Mutating a nanobody against a MarR family protein

The target was a MarR family protein from Chloroflexota: MAEWSLFTNHANVLLAITRNPDIRLRELAAEVGISERAVKRIVADLERAGYLQRERHGRRNHYQINTEAAVATPIARGVHLGALITALLPMIAQSI

The starting nanobody was: EVQLVESGGGLVQAGGSLRLSCVASGITIRGRVMAWYRQPPGNERDWVATIFQSLTNYADSVKGRFTVSRDNAKNTLYLQMNSLEPEDTATYYCWDERDRIWGQGTLVTVSS

Structure prediction before any mutation:
Amino acid sequence: MAEWSLFTNHANVLLAITRNPDIRLRELAAEVGISERAVKRIVADLERAGYLQRERHGRRNHYQINTEAAVATPIARGVHLGALITALLPMIAQSI
Amino acid sequence: EVQLVESGGGLVQAGGSLRLSCVASGITIRGRVMAWYRQPPGNERDWVATIFQSLTNYADSVKGRFTVSRDNAKNTLYLQMNSLEPEDTATYYCWDERDRIWGQGTLVTVSS
């Protein structure tokens, strides 16, 4: 059986940013296990979809996650990003 | 220098209430993933509650009794603990996910 993950790279990037909103692109690539070029593309996708915004704070970006963003999915029932993140908070907090 | 300093612990009778504070310095806690943990005597640290922006979640053992909140103006994280039981006796720690740091802890003792 081929190995697979429930979470896409887009989801993992979003979660890594939730954990550290000041994360640098190189750090983000290392955490998710993909290239910096792939991370740049994914961050742009997430920003375009309205899931996050980035601001320049000194020499690094700061990310603000839009928890009110609607999650587009063919099987969705009005799910907002905040509801998904809330379900994952126990997992995030126990990563220590 | 980043510091988290917990306070508000003490001795309380079962059924009582306490509010713990965690004052942060060297960072701003606004919007960050912050958490409360507790370590009962002779045991491992257990997760209690997490907050991200205005979103919160809790360990099953404290749901309905504990509330995590933060005051961005005071750069302070709170844990309101109601209906305390002896099994809530522990040292309570504040955690900052971004910087991966602990506070020094504040002891809560709940007597029967």

All structures and effects on binding were computed, and none has been tested in the laboratory. Numbering runs sequentially along each chain, without an antibody scheme.

The nanobody's CDR2 and neighbouring framework lay along the target's helical stretch from Gly82 to Gln94, with Phe52 and Gln53 also reaching target strand residue Ile65. In CDR3, Glu97 and Arg98 formed salt bridges with target Arg19 and Asp22, respectively. Each design below mutated the parent, meaning the best nanobody up to that point.

1. Glu97→Gln was predicted to impair binding severely. The CDR3 glutamate had paired with target Arg19 and hydrogen-bonded to target Ser95. Glutamine is similar in size but uncharged, and the mutant could not be placed reliably, suggesting that this parent depended on the salt bridge.

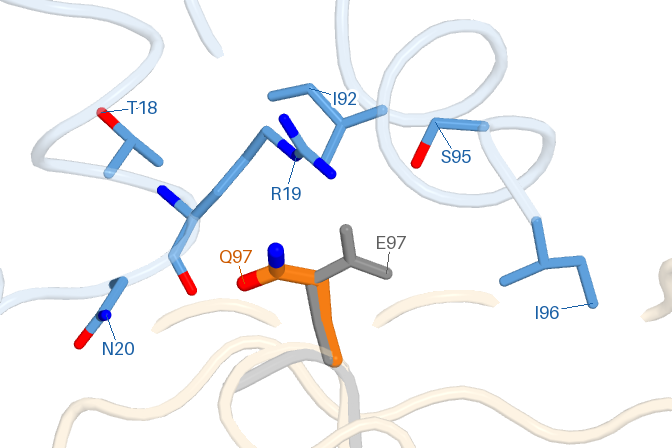
Glu97→Gln overlaid on the parent's pose near target Arg19 and Ser95, with the old side chain gray, the new one orange and target residues blue. Only one of the repeated predictions is pictured each time, with dashes for its possible hydrogen bonds; a bond that most other predictions lack is treated as absent in the text.

2. Gln53→Asn with Arg100→Tyr ranked far worse. Gln53 had hydrogen-bonded to the backbone of target Ile65, which a shorter amide might not reach. Arg100 in CDR3 had touched target Ile96 while lying near the like charge of Arg19. No dependable pose emerged, and the two effects could not be separated.

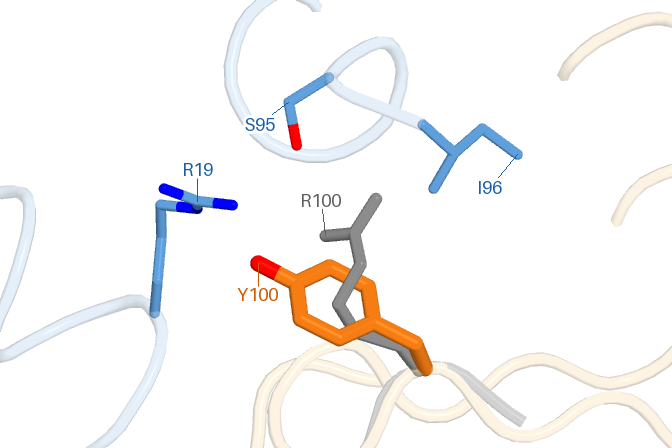
Arg100→Tyr overlaid on the parent's pose beside target Arg19, Ser95 and Ile96.

3. Arg98→Lys left predicted binding about the same. Lysine kept the salt bridge to target Asp22, gave up a hydrogen bond to Asn20 and avoided arginine's close approach to positively charged Arg60. Either cation appeared adequate, and the parent was retained.

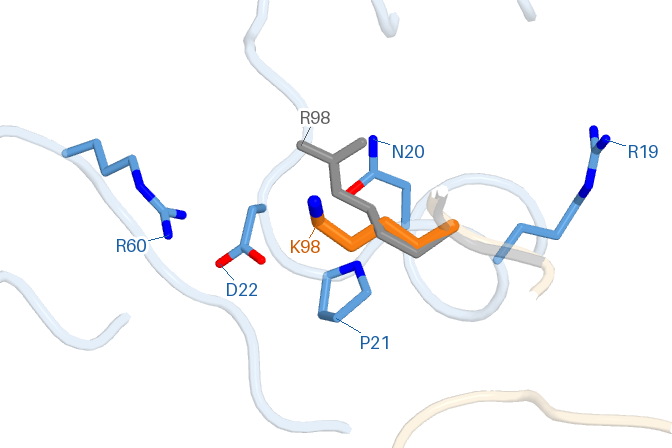
Arg98→Lys among target Asn20, Asp22 and Arg60.

4. With Thr50→Ile and Glu97→Gln together, the modelled interface improved. Isoleucine kept threonine's contacts with target Leu89 and Ala93 and added Ile92. Gln97 rested against target Arg19 and Ile92 without a salt bridge. Since Gln97 alone had been damaging, the fuller hydrophobic contact at position 50 probably compensated for the missing charge. This design became the parent.

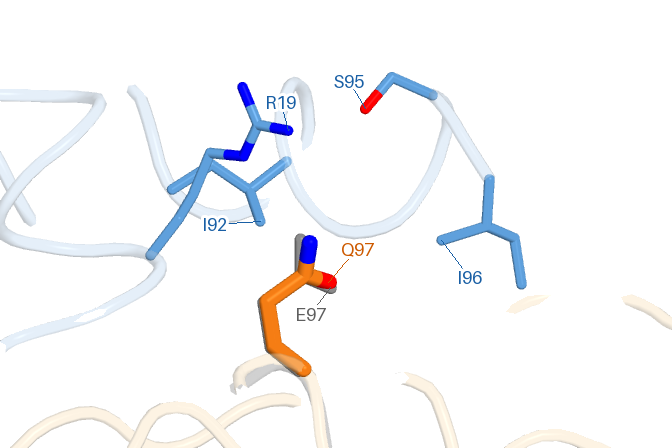
Glu97→Gln beside target Arg19, Ile92 and Ser95.

5. Ile50→Phe was expected to give a much weaker binder. Isoleucine had fitted against target Leu89, Ile92 and Ala93, whereas the mutant found no convincing placement. A rigid aromatic ring, although hydrophobic, was probably too bulky for this helix surface.

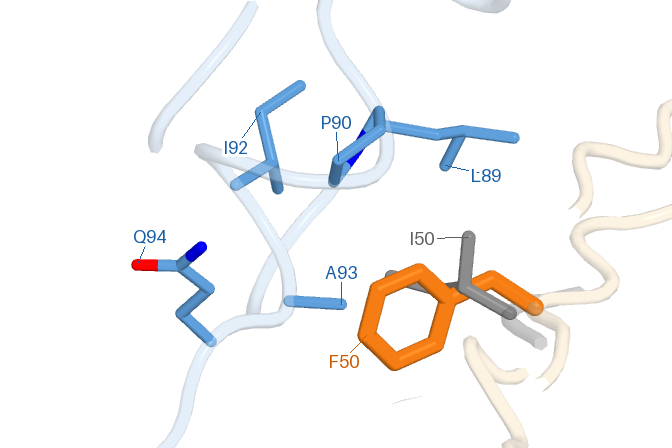
Ile50→Phe near target Leu89, Ile92 and Ala93.

6. Phe52→Leu made the modelled interface deteriorate sharply. The CDR2 ring had spanned target Thr18, Ile65, Ile85 and Leu89, but leucine reached only Thr18 and Leu89. Neighbouring Gln53 also lost its hydrogen bond to the target backbone. This broad patch seemed to need the larger side chain.

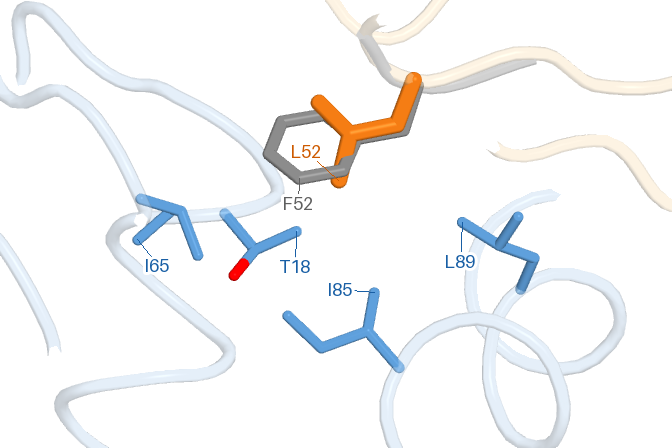
Phe52→Leu among target Thr18, Ile65, Ile85 and Leu89.

7. Arg32→Leu was predicted to improve binding. The CDR1 arginine had only grazed target Asp22, while leucine settled against Pro21, whose nonpolar ring plausibly suited it. Nanobody Arg98 also gained contact with Pro21 and no longer lay close to target Arg60, although Phe52 lost touch with Leu89. The mutation was carried forward.

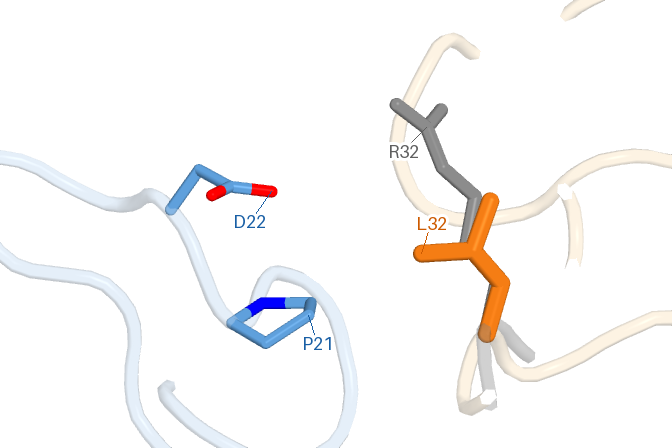
Arg32→Leu beside target Pro21 and Asp22.

8. Ile50→Lys ranked far below the parent. In that parent, isoleucine had lain against target Leu89, Pro90 and Ala93; with lysine, the pose became uncertain. Burying a charge among nonpolar residues was probably too costly.

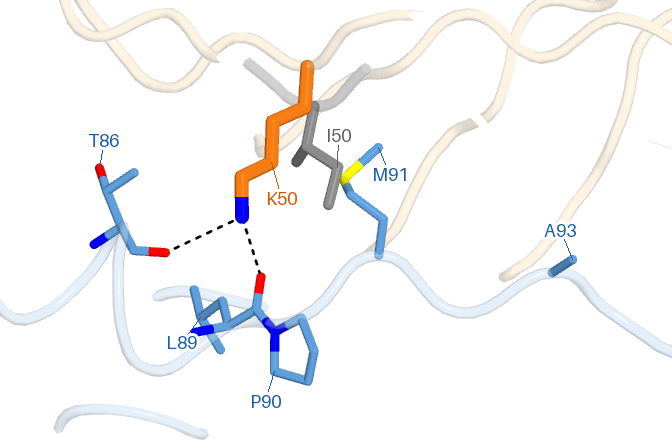
Ile50→Lys near target Leu89, Pro90 and Ala93.

9. Asn57→Thr made little difference to predicted binding. Threonine preserved the CDR2 contacts with target Leu89 and Pro90 but dropped the hydrogen bond to the backbone of Thr86. That bond appeared dispensable, though the parent kept asparagine.

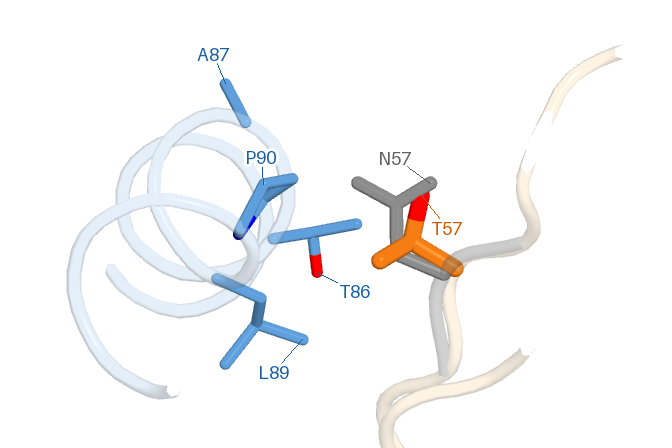
Asn57→Thr beside target Thr86, Leu89 and Pro90.

10. Leu55→Thr was predicted to weaken binding greatly. Leucine had extended from CDR2 to target Thr67, Gly82 and Ile85, while the shorter, more polar threonine met only Gly82. Because glycine has no side chain, it presumably left room that leucine filled better. Nanobody Val33 and Ile50 also lost some helix contacts.

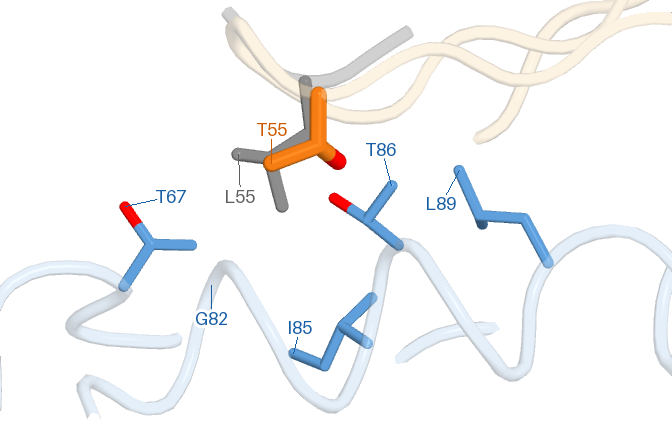
Leu55→Thr near target Thr67, Gly82 and Ile85.

11. Tyr58→Glu ranked better. Neither residue at this CDR2 position made lasting contact with the target. Elsewhere, nanobody Tyr37, Trp47 and Ile50 gained contacts with target Ile96, Ala93 and Ile92, respectively, while Val33 and Ile50 lost others. These shifts did not clearly explain the gain. The design became the new parent.

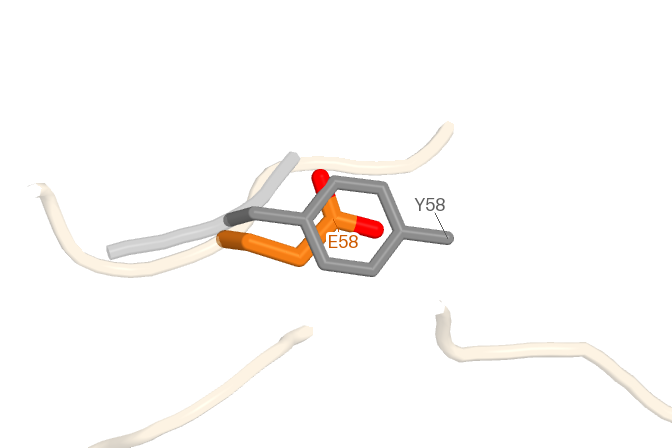
Tyr58→Glu, with no target residue close enough to be drawn.

12. Combining Ile50→Phe with Leu55→Arg was expected to produce a far weaker binder. Two aliphatic residues that had covered the target helix, around Leu89 and Ile85, gave way to a ring and a charge, and no reliable pose resulted. Phe50 had already been damaging alone, so the effect of Arg55 remained unknown.

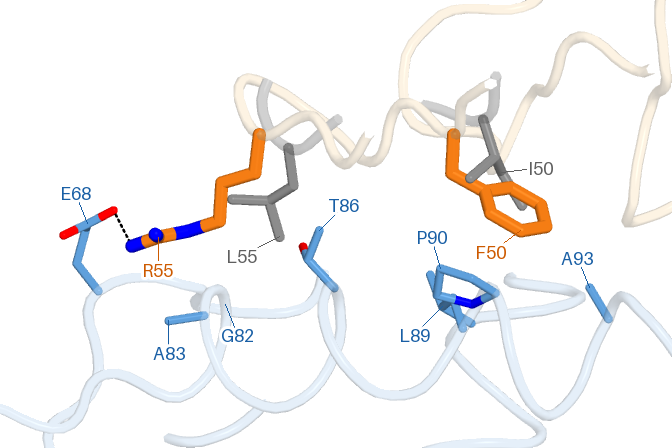
Leu55→Arg and Ile50→Phe near target Glu68, Gly82, Leu89 and Ala93.

13. Arg98→Lys, made in the newer parent, ranked about the same. Lysine made less contact with the target loop, losing Pro21, but still touched Asn20 and paired with Asp22. The charge again seemed to matter more than the shape. Arginine stayed.

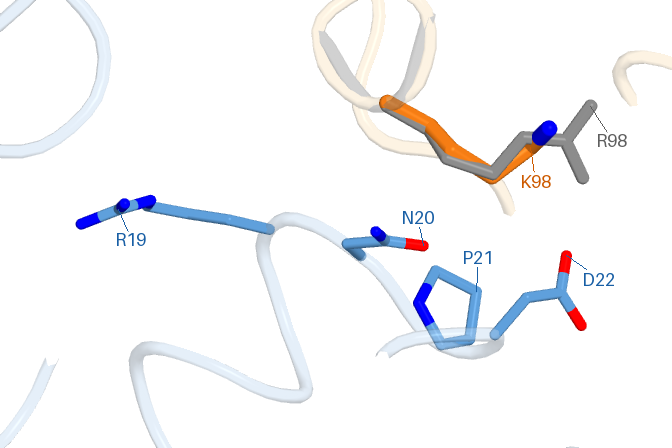
Arg98→Lys beside target Asn20, Pro21 and Asp22.

14. Val33→Thr left the modelled interface about as good as before. Valine in CDR1 had leaned on target Thr18, and the similarly shaped threonine hydrogen-bonded to that residue's backbone instead. The new bond may only have repaid the cost of shedding water from the hydroxyl. Valine was retained.

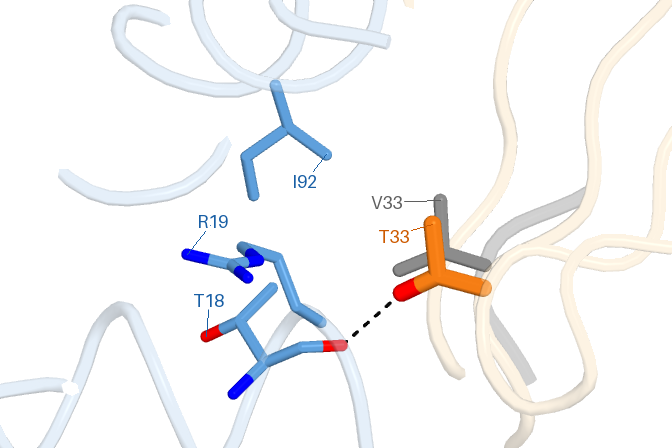
Val33→Thr near target Thr18, Arg19 and Ile92.

15. With Arg98→Ser, predicted binding fell steeply. Short, neutral serine still touched target Asn20 but lost Pro21 and the salt bridge to Asp22. Set beside the lysine results, this pointed to a need for a long, positively charged side chain.

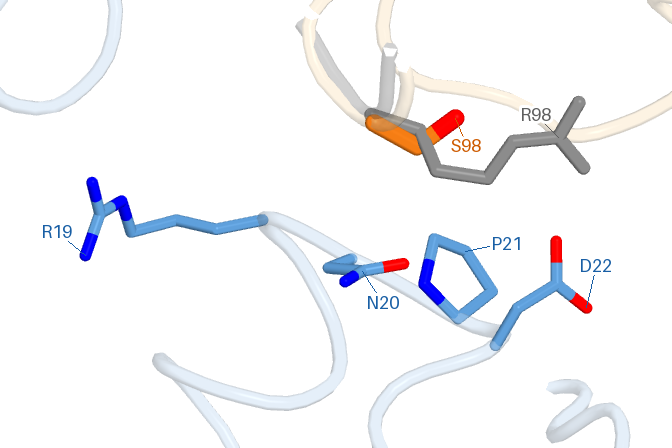
Arg98→Ser beside target Asn20, Pro21 and Asp22.

16. Ile50→Tyr ranked much worse. Tyrosine kept contact with target Leu89 and Ala93 but traded Ile92 for Pro90. Although some contacts formed elsewhere, nanobody Tyr37 lost its hydrogen bond to the Ala93 backbone, and Trp47 and Trp95 lost contact with target Ala93 and Ile96, respectively. The ring probably displaced its neighbours, consistent with the phenylalanine result.

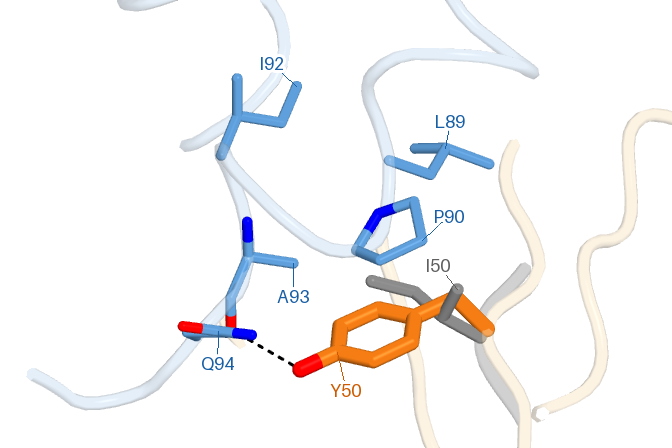
Ile50→Tyr among target Leu89, Pro90, Ile92 and Ala93.

Design 11 was the best overall, carrying Arg32→Leu, Thr50→Ile, Tyr58→Glu and Glu97→Gln. It ranked far above the starting nanobody, and its interface was predicted with confidence.

Its sequence was: EVQLVESGGGLVQAGGSLRLSCVASGITIRGLVMAWYRQPPGNERDWVAIIFQSLTNEADSVKGRFTVSRDNAKNTLYLQMNSLEPEDTATYYCWDQRDRIWGQGTLVTVSS

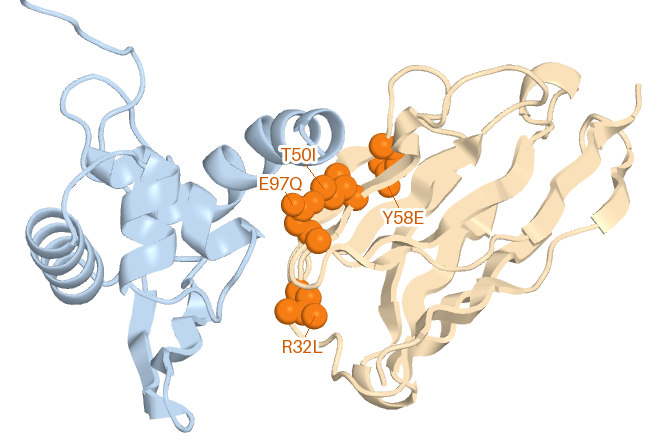
The final complex, with the target pale blue, the nanobody pale orange and side chains that differ from the start as orange spheres.

Against this target, the predictions favored closely fitted hydrophobic side chains in CDR2: isoleucine at 50 against target Leu89, Ile92 and Ala93, an aromatic ring at 52 spanning Thr18, Ile65 and Ile85, and leucine at 55 over Gly82. Nanobody Tyr37, Trp47, Trp95 and Trp102 supported the region from target Pro90 to Ile96, although they were never varied.

At the target's loop, the models preferred leucine at nanobody position 32 against Pro21 and a long cation at 98 for Asp22. Glutamine served at 97 alongside Ile50 but not Thr50. Positions 33 and 57 tolerated threonine, and glutamate at 58 was favored for unclear reasons. The changes predicted to be worth avoiding were a ring or lysine at 50, smaller side chains at 52 or 55, and a short, neutral residue at 98.